This design review concerns the TOBE domain-containing protein from Marinisporobacter balticus and a 79-residue minibinder made against it.

Target sequence: MGSPMDLYLNPKTAFAASFMGHCNLLSHETFQQVIALENVKEGFYAIRPENIGINLKENIEYTQNNYYFKGVVKRIIPQGNTIRYTVVVNGNLIDVDTLFEVNNQLTRNDDVYLSIDKELIIYFNSSKKIS

Starting binder sequence: PNLLTVDEVVALVEKRAARADKDGKKVAKEVIKILRESKAKGETNEKAIEKVLKLQQEKRTEMAYELASIVLPGFTNKN

Every structure and every ranking below is a model's reading of the interface; none of it has been measured at the bench.

The first variant carries two mutations in the binder's helix 4, Y to W at position 65 and L to R at position 72. In the baseline, Y65 hydrogen-bonds to the backbone of the target's G21 and C23 and lies against H22 and L25. L72 sits against the target's F44 and F124, and its backbone hydrogen-bonds to S126. The double variant comes out far behind in the prediction, so the baseline stands. Neither new side chain gets a reliable placement. A charged arginine in L72's greasy surroundings is a plausible cause, but the tryptophan cannot be cleared.

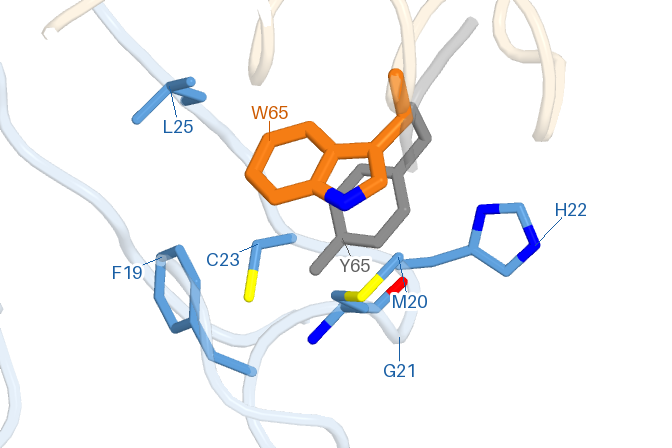
Close-up of Y65W, with the old side chain in gray, the new one in orange and the target's F19, M20, G21, H22, C23 and L25 in blue. Only one of the repeated predictions is pictured each time, with dashes for its possible hydrogen bonds; only those that persist from model to model count as bonds in the text.

Next, A goes to L at position 68, also in helix 4. The alanine is small and only grazes the target's L25. Predicted affinity falls, and the baseline is kept. L68 does gain a fuller contact with L25, but the binder's L53 loses its contacts with L26 and F44, and R60 no longer rests on L93. The likely reading is that the bulkier side chain gains one contact at the expense of its neighbors.

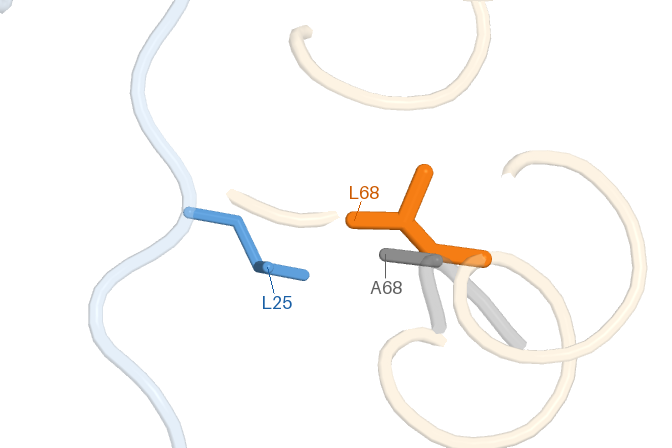
Close-up of A68L beside the target's L25.

The following variant shortens an acid in helix 3, E to D at position 46. E46 lies against the target's F44 and S127, with the like-charged E42 nearby. The calculation sees essentially no difference, and the mutation is not carried forward. D46 picks up hydrogen bonds to S126 and to the backbone of S127, yet it stays close to E42 and the whole pose shifts. The contacts do not show why the added bonds bring no predicted benefit.

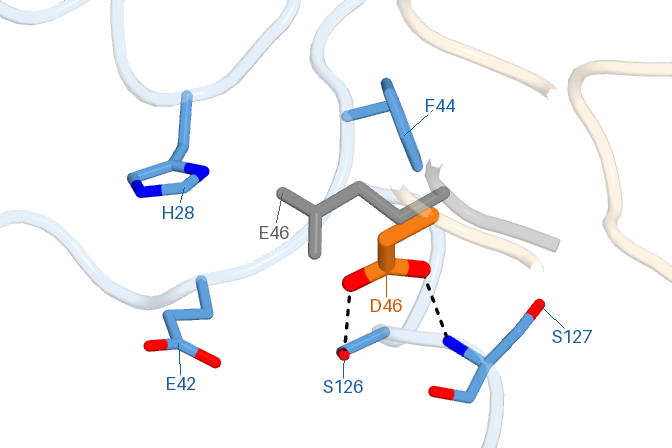
Close-up of E46D, with the target's H28, E42, F44, S126 and S127.

At position 60, in the loop before helix 4, R becomes L. R60 does two jobs in the baseline: it rests on the target's L93 and forms a salt bridge with D95. The modelled interface deteriorates badly, and R60 stays. No dependable position emerges for L60. Leucine could in principle still cover L93, but it cannot pair with the acid, and that lost polar partner probably matters.

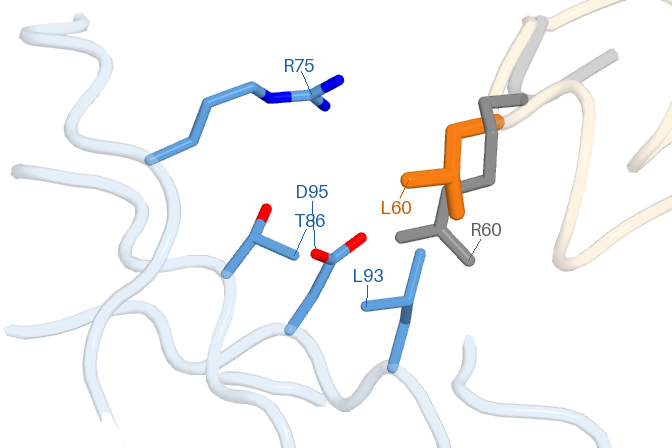
Close-up of R60L, with the target's R75, T86, L93 and D95.

Two aromatics then go in together near the start of helix 3: E to W at position 43 and N to Y at position 45. Both original residues make only light contact, E43 with the target's I130 and N45 with S126 and K129. The pair is strongly disfavored by the calculation, and the baseline is unchanged. Neither aromatic is placed with confidence, so the contacts cannot say which one is at fault. Bulk at this edge of the interface may be hard to accommodate.

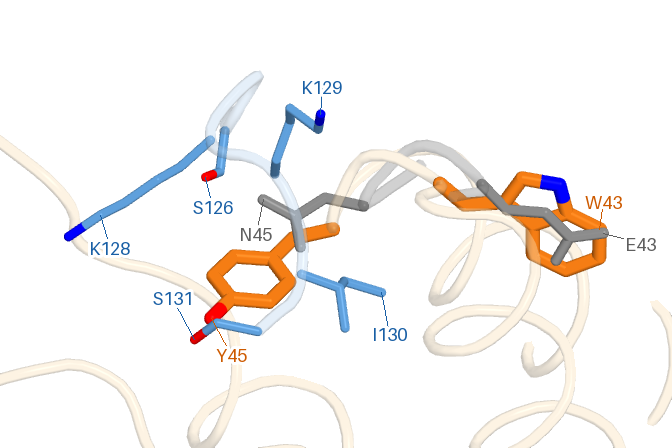
Close-up of N45Y and E43W, with the target's S126, K128, K129, I130 and S131.

Position 69, in helix 4, changes from S to A. The serine only brushes the target's A16, F19 and L25. This variant comes out ahead in the prediction and becomes the new baseline. A69 touches the target just as lightly, now near A16, G21 and L25. Elsewhere, T76 gains a backbone hydrogen bond to K12, while R60 comes close to the like-charged R75. One possible reason is that a serine hydroxyl with no partner here is better left out.

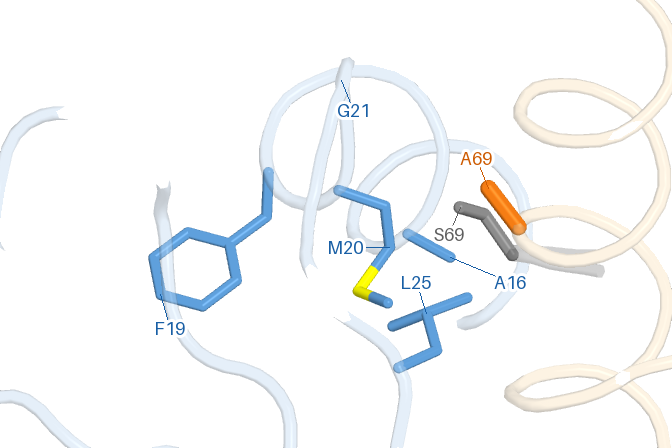
Close-up of S69A, with the target's A16, F19, M20, G21 and L25.

With A69 in place, E becomes D at position 50 in helix 3, where the glutamate lies against the target's F44. The mutation is expected to hurt, and E50 is retained. D50 gives up F44 for a hydrogen bond to S27 and sits near the like-charged E29. The pose also moves: E62 loses its salt bridge with R84, and Y65 trades its hydrogen bond to D95 for one to the backbone of C23. The shorter side chain probably cannot cover F44 as the longer one does.

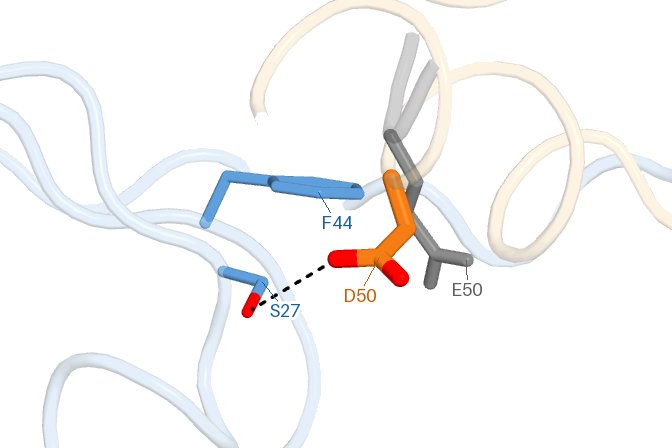
Close-up of E50D, with the target's S27 and F44.

Position 78 lies in the binder's C-terminal tail, and here K is replaced by P. The lysine rests along the target's F15, I122 and F124. Predicted affinity rises by a large margin, and P78 joins the baseline. The proline itself touches less, keeping only F124. Around it, however, T76 now hydrogen-bonds to the backbone of N125, and the backbone of N77 hydrogen-bonds to N125. A stiffer tail that holds these neighbors in place is a reasonable inference.

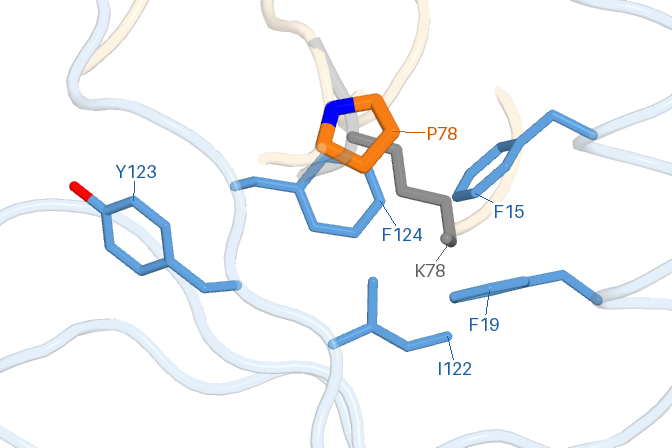
Close-up of K78P, with the target's F15, F19, I122, Y123 and F124.

The next variant pairs N to D at position 45 with F to V at position 75. In the current baseline N45 is well connected: its backbone pairs with that of the target's K129, and its side chain hydrogen-bonds to S131. F75 contributes a backbone hydrogen bond to S127. The modelled interface deteriorates severely, and both original residues stay. D45 merely leans on K129, V75 holds no steady contact, and the pose shifts, with the backbone bonds of V6 to S131 and E46 to S127 also gone. Losing N45's hydrogen bonds likely contributes, though F75V shares the suspicion.

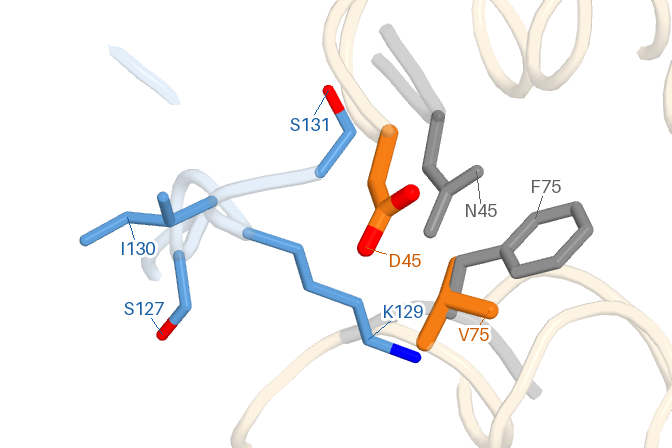
Close-up of N45D and F75V, with the target's S127, K129, I130 and S131.

Two helix mutations follow, I to F at position 49 and E to D at position 62. I49 lies against the target's F44; E62 hydrogen-bonds to H22 and forms a salt bridge with R84. Together they fall far behind the baseline in the prediction, and neither is adopted. F49 still covers F44, but D62 is left only grazing H22. Q57 also loses its bond to the backbone of L93, and L72 its contact with L25. The shorter acid's reach may be part of the problem, but the pair does not separate the two effects.

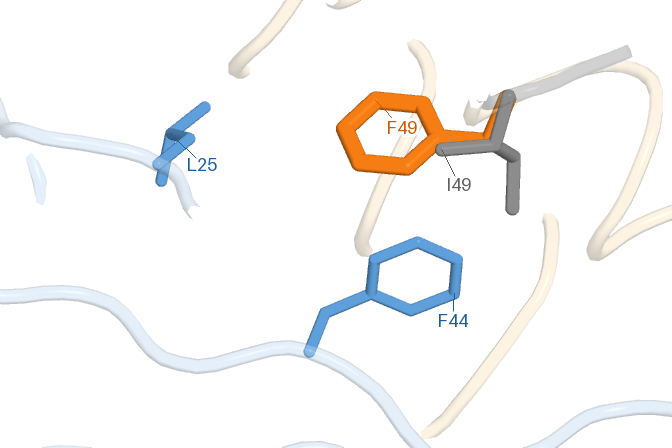
Close-up of I49F, with the target's L25 and F44.

E to W at position 43 is now tried alone, on the improved baseline. The glutamate, in the loop leading into helix 3, had only a glancing contact with the target's I130 when first examined. The result is level with the baseline, which is left as it was. The backbone of W43 pairs with that of S131, while V6 loses its own backbone bond to S131 and E46 its contact with S127. These changes may simply offset one another. The result also makes W43 a less likely sole cause of the earlier failure alongside Y45, although the baseline has changed since then.

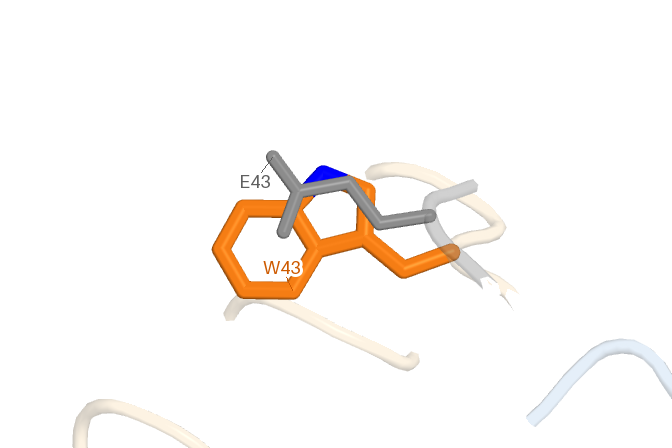
Close-up of E43W, where no target residue is near enough to be drawn.

Position 60 comes up again, this time R to Q, together with N to V at position 79, the last residue. R60 rests on the target's L93 and pairs with D95; N79 lies against Y123 and forms a backbone-to-backbone hydrogen bond with it. The double variant is favored by the calculation, and both mutations are carried forward. Q60 keeps L93 and hydrogen-bonds to R75 in place of the salt bridge, while V79 preserves both of N79's contacts. An uncharged side chain beside R75 may suit the site better than arginine, but the gain belongs to the pair.

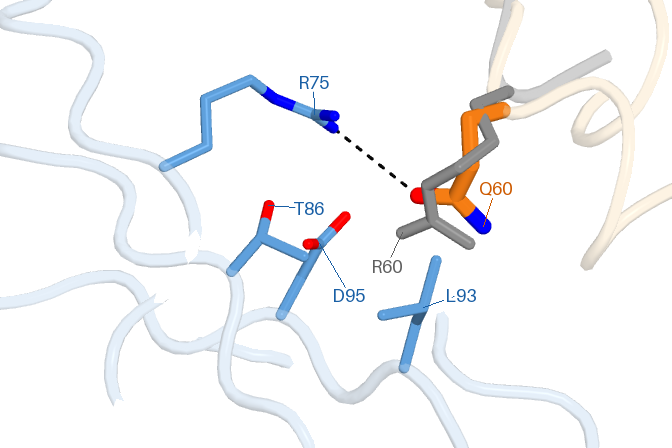
Close-up of R60Q, with the target's R75, T86, L93 and D95.

In helix 3, Q gives way to M at position 57. Q57 lies against the target's L93 and its side chain hydrogen-bonds to the L93 backbone. Predicted affinity drops steeply, so the glutamine remains. M57 still covers L93 but has no way to replace the hydrogen bond, which is the likeliest reason for the fall. V6 also loses its backbone bond to S131, and A69 its contact with M20.

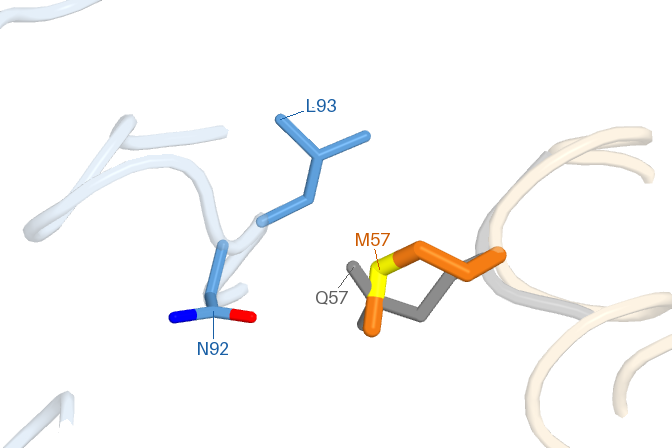
Close-up of Q57M, with the target's N92 and L93.

N to W at position 45 tests a large aromatic there by itself. The asparagine bonds to K129 through its backbone and to S131 through its side chain. This variant is expected to hurt badly, and N45 is kept. W45 finds new partners, hydrogen-bonding to S127 and lying against I130, but both of the asparagine's bonds disappear. E46 also loses its salt bridge with K128. The added bulk probably displaces a well-fitted polar connection.

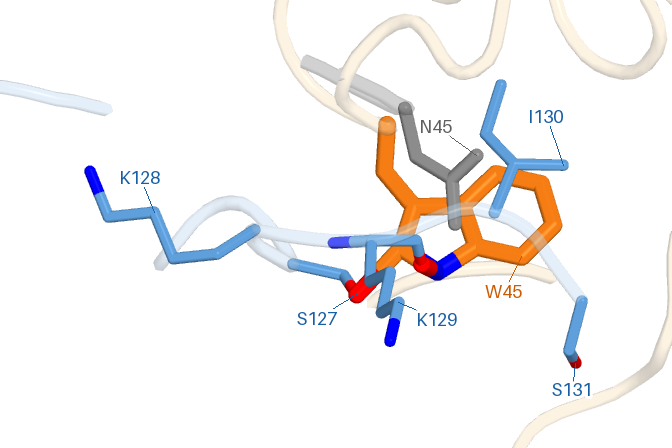
Close-up of N45W, with the target's S127, K128, K129, I130 and S131.

At position 62, in helix 4, E becomes Q. The glutamate hydrogen-bonds to the target's H22 and forms a salt bridge with R84. The prediction barely separates this variant from the baseline, which does not change. Q62 keeps the bond to H22 and, having no charge, gives up the salt bridge. That suggests the link to R84 adds little to predicted affinity here.

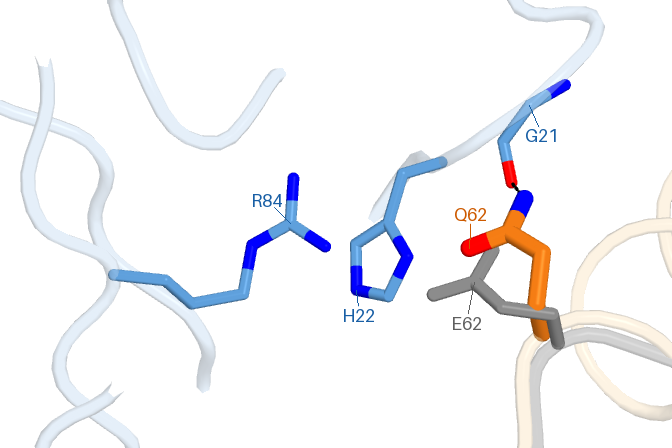
Close-up of E62Q, with the target's G21, H22 and R84.

V to F at position 6, in helix 1, is then combined with A to L at position 68. V6 lies against the target's S131 and hydrogen-bonds to it through its backbone; A68 again only skims L25. The pair comes out far behind in the prediction and is dropped. F6 moves to I130, L68 presses on L25, and the pose shifts, costing N45 and E46 their backbone pairings with K129 and S127. Leucine at 68 was already unfavorable alone, so crowding there is a likely contributor; how much F6 adds is unresolved.

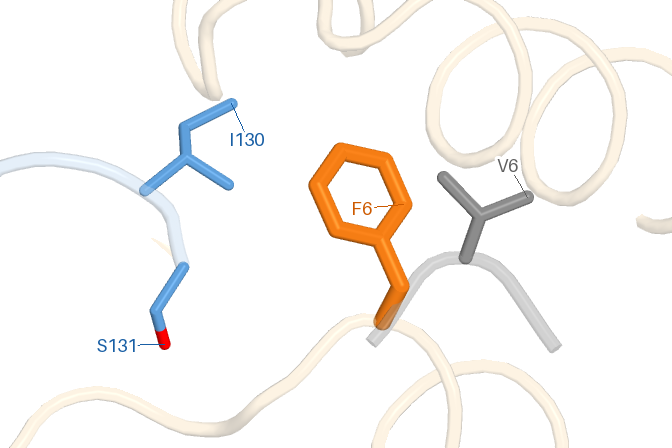
Close-up of V6F, with the target's I130 and S131.

Helix 3 next receives N to R at position 45 and E to P at position 50. N45 holds its bonds to K129 and S131, and E50 covers F44. The calculation strongly disfavors the combination, and the baseline holds. Neither new residue settles into a trustworthy position. Another positive charge beside the target's K128 and K129 is a plausible difficulty, but a proline within a helix could be equally damaging.

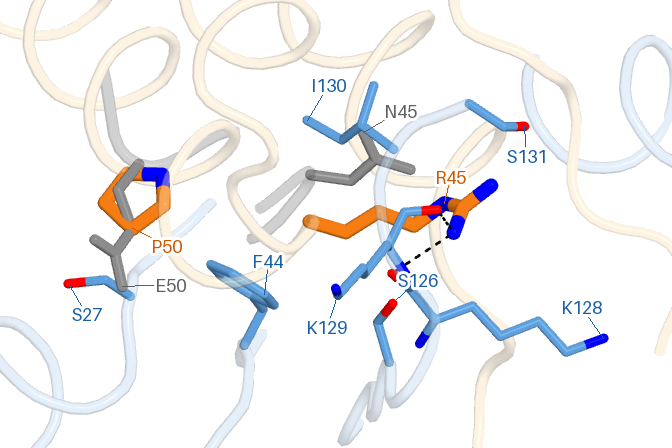
Close-up of N45R and E50P, with the target's S27, F44, S126, K128, K129, I130 and S131.

The next pair, both in helix 4, joins E to Q at position 62 with L to N at position 72. E62 contacts H22 and R84 as before, while L72 is surrounded by the target's L25, F44 and F124. The modelled interface collapses in the ranking, and neither mutation is kept. Both new side chains lack a dependable placement. Since Q62 alone makes almost no difference, the polar asparagine among hydrophobic residues is the stronger suspect.

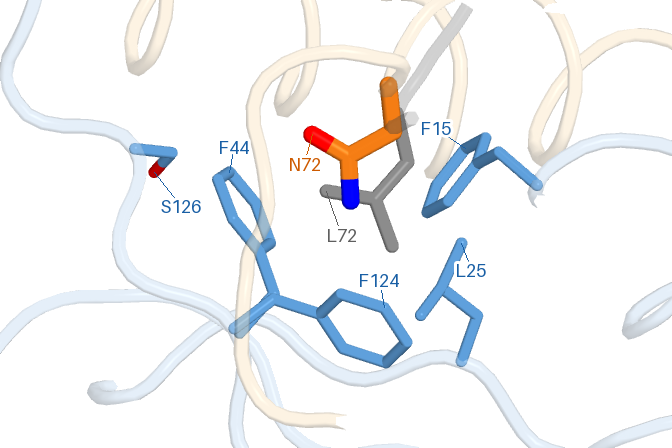
Close-up of L72N, with the target's F15, L25, F44, F124 and S126.

Finally, N becomes V at position 77, in the C-terminal tail. N77 meets the target through a backbone-to-backbone hydrogen bond with N125. Predicted affinity is essentially unchanged, so the baseline keeps its asparagine. V77 forms the same backbone bond, which fits a position where the side chain matters little.

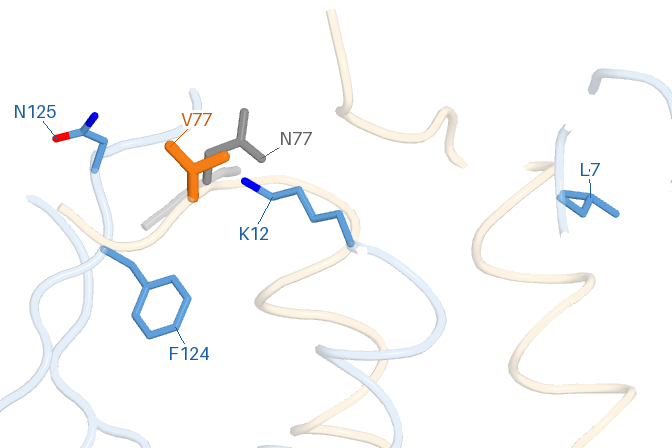
Close-up of N77V, with the target's L7, K12, F124 and N125.

The best design overall is therefore the baseline carrying S69A, K78P, R60Q and N79V, and it ranks far ahead of the starting binder in the prediction.

Final binder sequence: PNLLTVDEVVALVEKRAARADKDGKKVAKEVIKILRESKAKGETNEKAIEKVLKLQQEKQTEMAYELAAIVLPGFTNPV

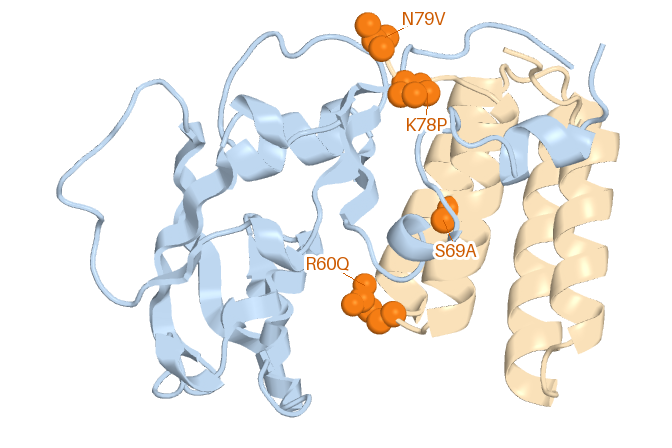
The whole final complex, with the target in pale blue, the binder in pale orange and the side chains that differ from the start as orange spheres.

What the predictions favor for this target is a hydrophobic center framed by precise polar contacts. The center is the target's L25, F44 and F124, met by the binder's I49, L53 and L72. Position 72 calls for a greasy side chain: arginine and asparagine both fail there, though each was tried with a partner. E50 belongs to the same patch, and shortening it to aspartate costs contact with F44.

Around that center, side chains that hydrogen-bond are worth protecting. Q57 should both cover L93 and bond to its backbone; methionine manages only the first. Position 60 favors a polar residue that can also rest on L93, with glutamine doing well in its pair and leucine doing poorly. N45 suits the loop at K129 to S131. Tryptophan fails there alone, and tyrosine, aspartate and arginine all fail in combinations.

Small residues suit the part of helix 4 near L25: alanine is favored over serine at 69 and over leucine at 68. In the tail, proline at 78 is strongly favored, and the backbone contacts of 77 and 79 with N125 and Y123 are worth keeping. Valine is tolerated at 77 and belongs to a favorable pair at 79.

Some positions are more forgiving: tryptophan at 43, aspartate at 46 and glutamine at 62 each leave the prediction about level. The effects of V6F, I49F, Y65W and F75V remain open, because each was tried only alongside another mutation. The main things to avoid are charge or polarity in the greasy center, extra bulk at 45 or 68, and a new contact bought by giving up an established hydrogen bond.